Interviewer: The starting design is a nanobody against an AraC effector-binding domain-containing protein from Serinicoccus.

Target: MTEHAPALVTVDPRHAAVVSGLGLPAEEVRSFFDSAFRTLHRQLESQHLTPAGPAFAWFLGPPGDTTDVQVGHEIDLSFVPTAPVDTLQLPGGQAAQLVHEGSYDDLGRSWQRLVDWVRSQGLDSGGGLLEEYLTEPGPDVDPDTVRTRLSWFVTRQE

Nanobody: QVQLVESGGGLVQAGGSLRLSCAASGFDLVFSNPYWYRQAPGKEREWVAAIKYPLRGTEYADSVKGRFTISRDNAKNTVYLQMNSLKPEDTAVYYCYVDASEEYWGQGTQVTVSA

The two are predicted to dock like this:
């Protein structure tokens, strides 16, 4: 299970390149993710750039029967996107954060733990959800060693 | 306390449709991995479909691909199984199973498909 406790952190805004998937049916999410990163990586390589940070998924709210998500990487300001890639400034501010260690199938347990912690701290969660894939996913990676940083952007309750 | 309650089962003619529901209480479904299983009389329980959090998508047993669709509605804290083009071989008790902080099973709902 997780070895890390939730914490409130302050993060800076980050310049990112993303591909947006809006209203995705659940059965299309996996193929969207794969296609988006192939496209983004192709554009980065064509400009002799590398990602400035780990792959991420940015959710504008908890996923439902459809998913609104933007996937991408932090990038150098010199990157020039071509559709369907666009740029995005990931927000700065306060985030409740937890590093999940283990299979992606277990991410929901860590998210629930983070949600419960946010409520226990008297924080108001109106912001987005960020998943940062600190270990590059792949068929040869041991699922038990995978690390994913979960961030839920929050504000103080008044 | 956690509870899963299936509904929507019944008797239907071959070629017909049913929509099963699994209402969850005591935890947020949105962060869970819901599954549907089924068990025909005298058979072992078999997996039917899964919808996993969040970028893991949906998966289906070969026997139901193209006919069944799993979905979720977070506002109602409910998982669905839309069952189209039903066949007599789909007759079974259908169980909701949720892999969340712990593993939870519903009590099941009977689906009977007549020729």
């Amino acid at each position: 299970m997780t070895e890390h406790a939730p914490a409130l952190v302050t993060v800076d805004p980050r310049h990112a390149a993303v591909v947006s998937g809006l209203g995705l049916p659940a059965e299309e999410v996996r193929s969207f993710f794969d296609s988006a990163f192939r496209t983004l990586h192709r554009q980065l390589e064509s400009q002799h750039l590398t990602p400035a940070g780990p792959a991420f998924a940015w959710f504008l709210g908890p996923p439902g029967d459809t998913t609104d998500v933007q996937v991408g990487h932090e990038i150098d300001l010199s990157f020039v996107p071509t559709a369907p890639v666009d740029t995005l400034q990931l927000p700065g501010g306060q985030a409740a954060q937890l590093v999940h260690e283990g299979s992606y199938d277990d991410l929901g347990r860590s998210w629930q733990r983070l949600v419960d912690w946010v409520r226990s701290q008297g924080l108001d969660s109106g912001g987005g959800l960020l998943e940062e894939y600190l270990t590059e996913p792949g068929p040869d990676v041991d699922p038990d060693t995978v690390r994913t940083r979960l961030s839920w952007f929050v504000t103080r309750q008044e | 306390q956690v509870q899963l309650v299936e509904s929507g089962g019944g008797l239907v003619q071959a070629g017909g449709s049913l929509r099963l529901s699994c209402a969850a209480s005591g935890f947020d479904l949105v962060f869970s991995n819901p599954y549907w299983y089924r068990q025909a009389p005298g058979k072992e329980r078999e997996w039917v479909a899964a919808i996993k959090y969040p970028l893991r998508g949906t998966e289906y047993a070969d026997s139901v691909k193209g006919r069944f669709t799993i979905s979720r509605d977070n506002a109602k804290n409910t998982v669905y199984l839309q069952m189209n083009s039903l066949k007599p071989e789909d007759t079974a008790v259908y169980y909701c199973y949720v892999d969340a902080s712990e593993e939870y099973w519903g009590q099941g709902t009977q689906v009977t498909v007549s020729a």

How does it sit?

Designer: Every structure and binding effect here is computed, not measured. Numbering is sequential along each chain, not an antibody scheme. In the binder's CDR1, F31 rests against the target's G108, W111, V115 and L129, while D28 pairs with target R119. CDR2 supplies hydrophobic contacts and salt bridges to target D105 and R30. In CDR3, D99 pairs with target R109.

Interviewer: Describe the change in predicted affinity from R56S/T58I.

Designer: It holds about steady. In CDR2, serine trades arginine's salt bridge with target D105 for a hydrogen bond, and isoleucine packs against target A26, which threonine only grazes. Binder E59 loses its bridge to target R30. Gains and losses may cancel, and the start remains the incumbent.

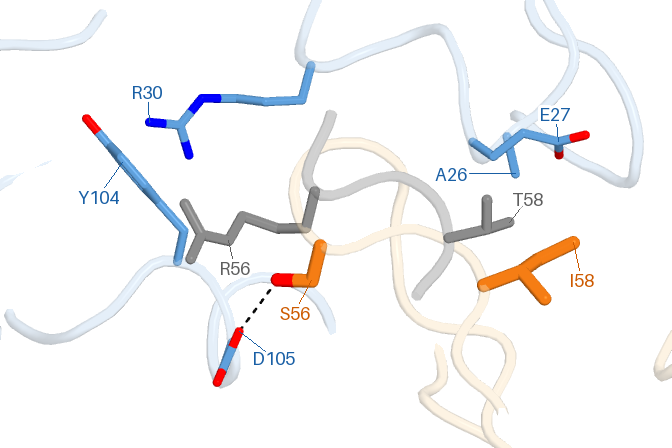
R56S/T58I near target A26, R30 and D105, with old side chains gray, new ones orange and target residues blue. The close-ups each come from a single predicted structure, whose polar contacts are dashed; the description keeps to bonds found in a majority of the models.

Interviewer: Does N33R outperform the incumbent?

Designer: No, it is predicted to underperform. Binder N33, in CDR1, hydrogen-bonds to the backbone of target D105, and the variant has no reliable placement. Arginine may be too long for that bond, despite the acidic neighborhood.

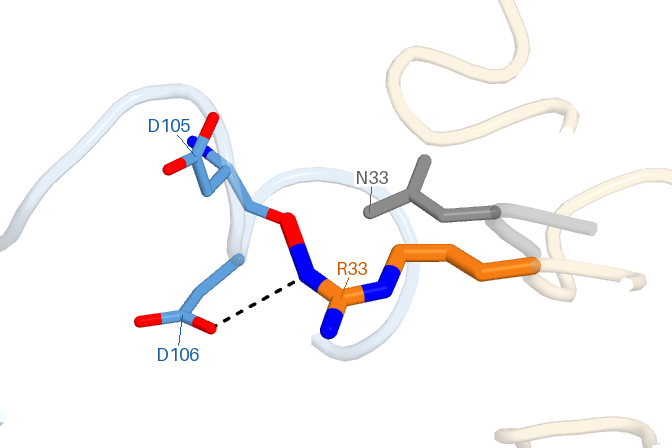
N33R beside target D105 and D106.

Interviewer: Does F31D/P54L improve or worsen binding?

Designer: It worsens predicted binding. The binder gives up F31's ring and the proline against target E131, and no dependable pose emerges. A charge on the hydrophobic patch around target W111 is probably costly, though neither swap is isolated.

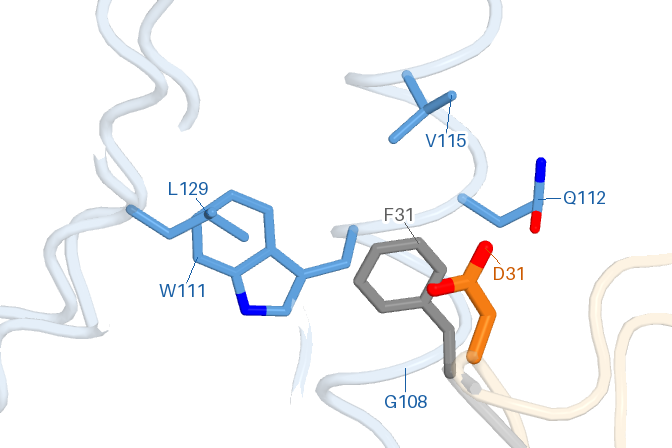
F31D, laid onto the earlier pose, near target W111, V115 and L129.

Interviewer: Is V30A/F31Y/D99E worth making?

Designer: Probably not; binding is predicted to fall. Alanine shrinks the side chain against target P62 and P63, tyrosine brings a hydroxyl to the hydrophobic patch, and glutamate lengthens the partner of target R109. The pose is uncertain, so the cause is too.

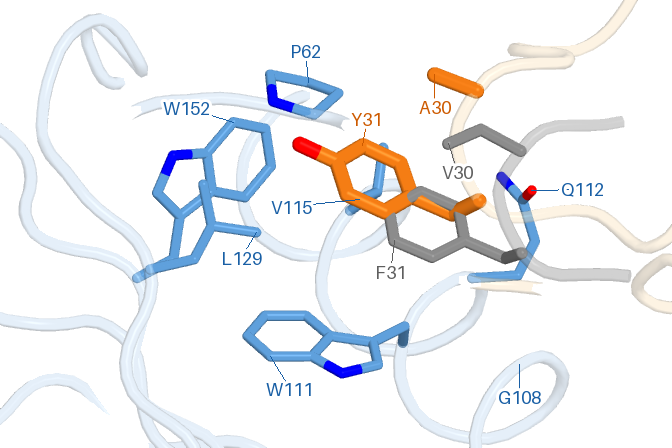
V30A and F31Y near target P62, W111 and L129.

Interviewer: True or false: F31Y/Y53V/R56G changes binding very little.

Designer: False; predicted binding deteriorates, with no trustworthy pose. Besides altering F31, this removes the CDR2 ring lying against target P63 and W111, and the arginine bridging to target D105. Any of these could matter.

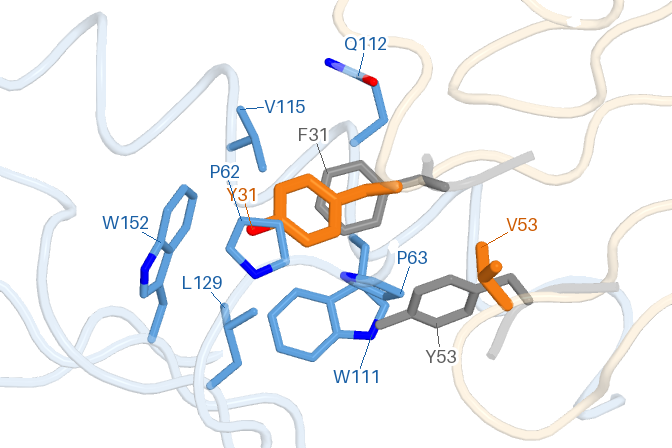
F31Y and Y53V near target P63, W111 and V115.

Interviewer: Does N33H/Y53S/A100T weaken or strengthen binding?

Designer: It weakens it in the prediction, and the placement is unresolved. The swaps remove Y53's ring, replace the amide bonded to target D105, and add branching where the binder's backbone bonds to target R109.

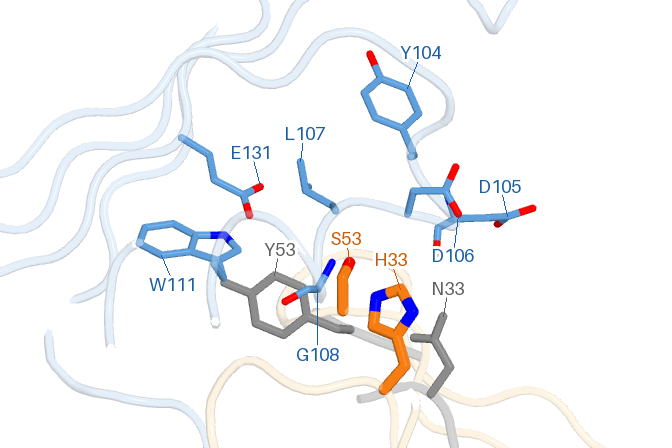
N33H and Y53S near target D105, W111 and E131.

Interviewer: What does K52Y/T58N do to predicted affinity?

Designer: It falls, without a credible pose. Tyrosine cannot reproduce binder K52's salt bridge with target D105. That seems the likelier cost, since binder T58 hardly reaches the target.

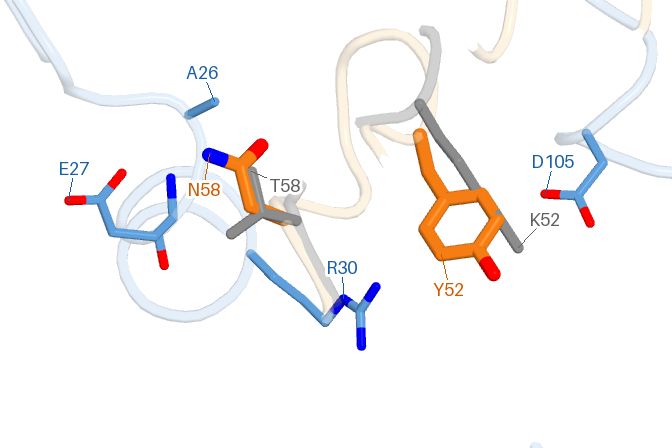
K52Y/T58N, laid onto the earlier pose, near target A26, E27 and D105.

Interviewer: Does P54M/L55N/T58L outperform the incumbent?

Designer: Yes, by a large predicted margin, and it becomes the incumbent. Where proline meets target E131, the flexible methionine packs against target F59 and P63. Asparagine gives up leucine's contacts with target V29, F33 and F59, but meets A26 and hydrogen-bonds to T67 and the G64 backbone. Binder L58 covers target A26 and E27, and binder D28 gains hydrogen bonds to target Q112. CDR2 seems to find a better fit, with the credit shared among the swaps.

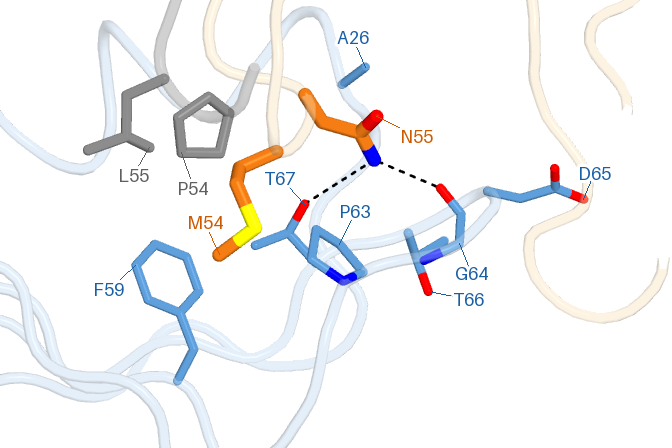
P54M and L55N, with the old binder laid onto the new pose, near target F59, P63, G64 and T67.

Interviewer: Can you tell me whether V30Y/N33R/D99Q helps or hurts?

Designer: It hurts predicted binding badly, leaving no reliable pose. It puts a bulky ring by target P62, repeats the unfavorable N33R, and removes the charge pairing with target R109.

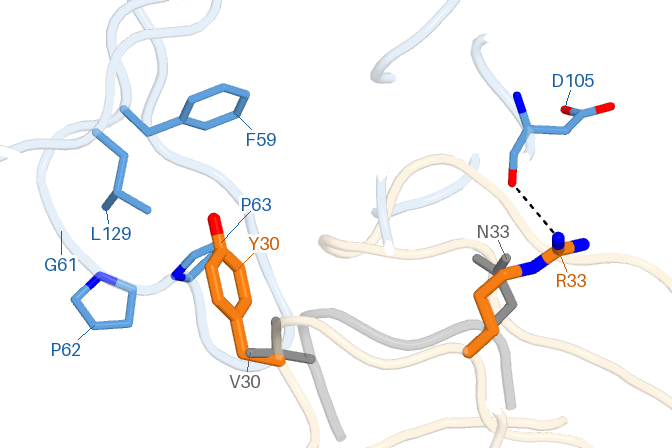
V30Y and N33R near target P62, P63 and D105.

Interviewer: I'm thinking about I51L/E102G. Worth it?

Designer: Probably, yes. A gain is predicted, and it is carried forward. Neither old side chain has a steady contact in the incumbent; leucine in CDR2 and glycine in CDR3 only brush target A26 and R109, respectively. Binder M54 now reaches target W111, and framework R72 bonds to the backbone of target P63 and G64, so the benefit may be indirect.

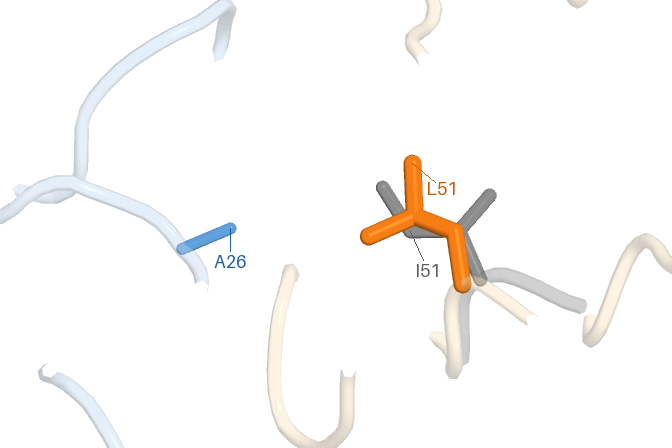
I51L beside target A26.

Interviewer: True or false: V30P/L51F leaves binding much the same.

Designer: False; predicted binding drops sharply. Proline still touches target P62, and phenylalanine packs more fully against target A26, but binder R72 loses both backbone bonds. A stiffer CDR1 or a bulkier CDR2 base might disturb the fit.

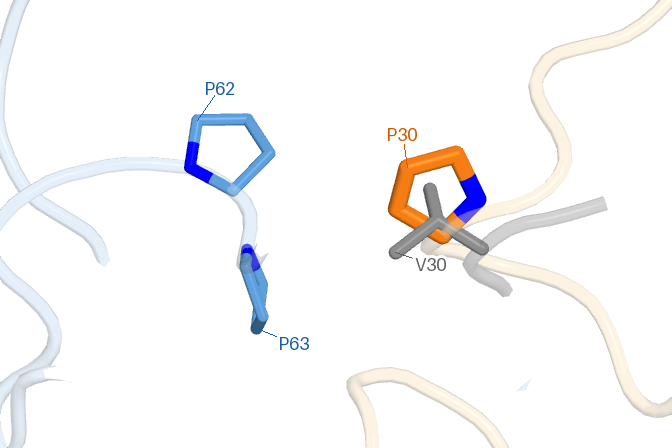
V30P beside target P62 and P63.

Interviewer: Does V30L/Y53V weaken or strengthen binding?

Designer: It weakens it greatly in the model. Leucine keeps the contact with target P62. Valine retains target L107 and G108 but loses tyrosine's packing on W111 and hydrogen bond to E131, which it is too short and nonpolar to replace. Binder D28 also lets go of target Q112.

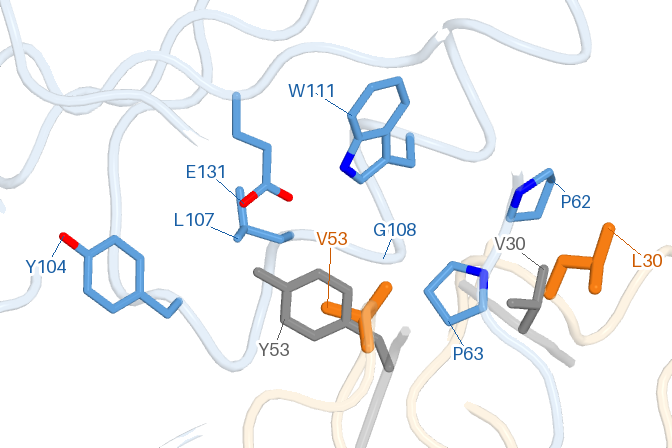
V30L and Y53V near target P62, W111 and E131.

Interviewer: Describe the predicted effect of Y53G/N55G/L58T.

Designer: Affinity falls steeply. Binder position 53 loses steady contact, position 55 loses its hydrogen bonds to target G64 and T67, and position 58 merely skims target A26. Stripping these side chains probably leaves CDR2 little to grip with.

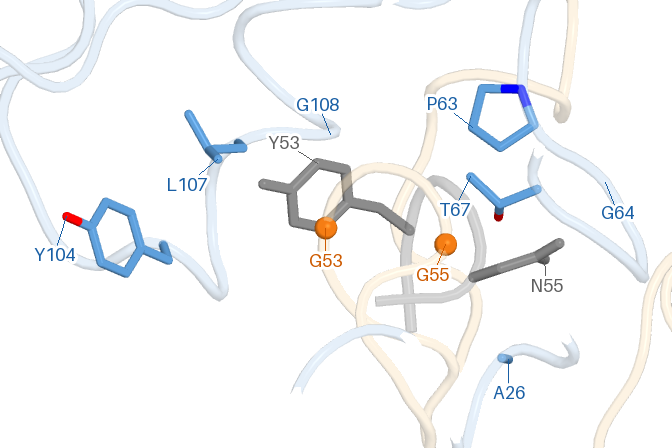
Y53G and N55G near target G64, T67 and L107.

Interviewer: Does D28S/Y53F/S101Y beat the incumbent?

Designer: No, it is predicted to do far worse, with no settled pose. Serine cannot form a salt bridge with target R119, phenylalanine lacks the hydroxyl for target E131, and tyrosine adds bulk near target R109. The hydroxyl's own worth remains unknown.

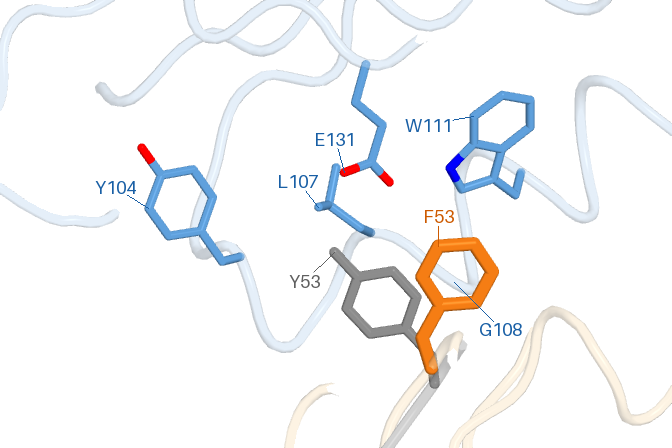
Y53F near target W111 and E131.

Interviewer: Does Y53G alone improve or worsen binding?

Designer: It worsens predicted binding. Glycine makes a backbone hydrogen bond with target D105, but the ring's packing and the bond to target E131 vanish, as does binder D28's hold on target Q112. This isolates the tyrosine's value, and suggests it also steadies contacts elsewhere.

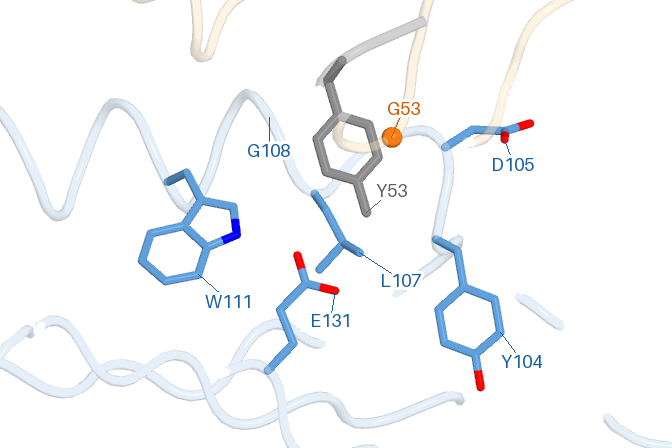
Y53G near target D105, L107, W111 and E131.

Interviewer: Would P34S be worthwhile?

Designer: Probably; binding is predicted to improve, and it becomes the incumbent. Neither side chain at this CDR1 position steadily touches the target, and binder R72 loses its bond to target G64, so the contacts don't explain it. Serine may relax the backbone beside binder N33.

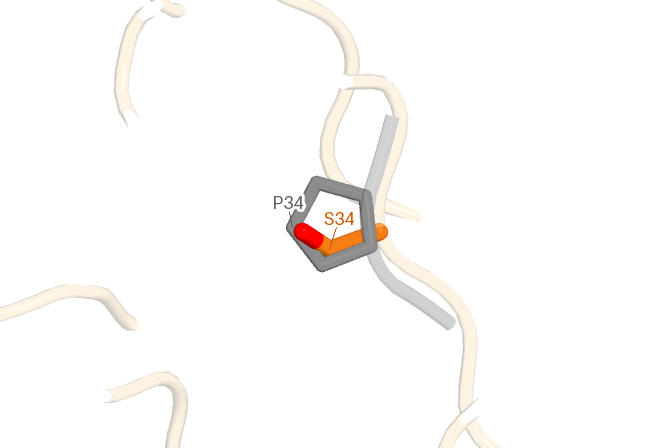
P34S, with no target residue close enough to draw.

Interviewer: True or false: V30K/G57R/D99Q makes little difference.

Designer: False; predicted binding deteriorates severely, and the pose is undetermined. Lysine puts a charge by target P62, arginine brings like charge near target R30, and glutamine forfeits the salt bridge with target R109.

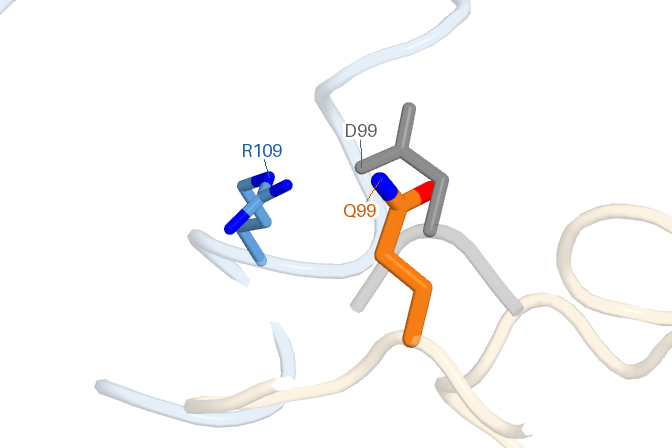
D99Q beside target R109.

Interviewer: Which design comes out best?

Designer: The one carrying P34S/I51L/P54M/L55N/T58L/E102G. It has a confidently modelled interface and is predicted to bind far better than the start.

Its sequence: QVQLVESGGGLVQAGGSLRLSCAASGFDLVFSNSYWYRQAPGKEREWVAALKYMNRGLEYADSVKGRFTISRDNAKNTVYLQMNSLKPEDTAVYYCYVDASGEYWGQGTQVTVSA

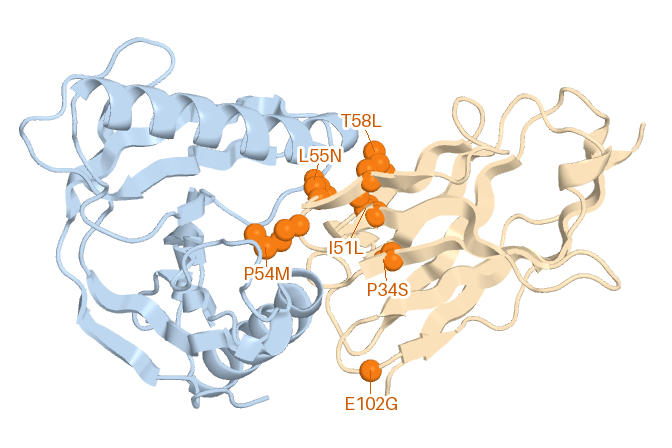
The final complex, with the target pale blue, the binder pale orange and changed side chains as orange spheres.

Interviewer: What does this target want from a binder?

Designer: The predictions favor hydrophobic packing around target W111, supplied by binder F31, Y53 and M54, with the tyrosine also bonding to target E131. They favor a small amide at binder 55 for the target's G64 and T67, another at 33 for the D105 backbone, and leucine at 58 over target A26 and E27. Complementary charges complete the interface: binder D28 and D99 meet target R119 and R109, while binder K52, R56 and E59 meet target D105, E131 and R30. Serine at binder 34, and leucine at 51 paired with glycine at 102, seem to help indirectly.

The clearest things to avoid are arginine at binder 33 and stripping the ring from 53. Every variant changing binder V30, F31 or D99 also has weaker predicted binding, but always alongside other swaps, so those cautions are less certain.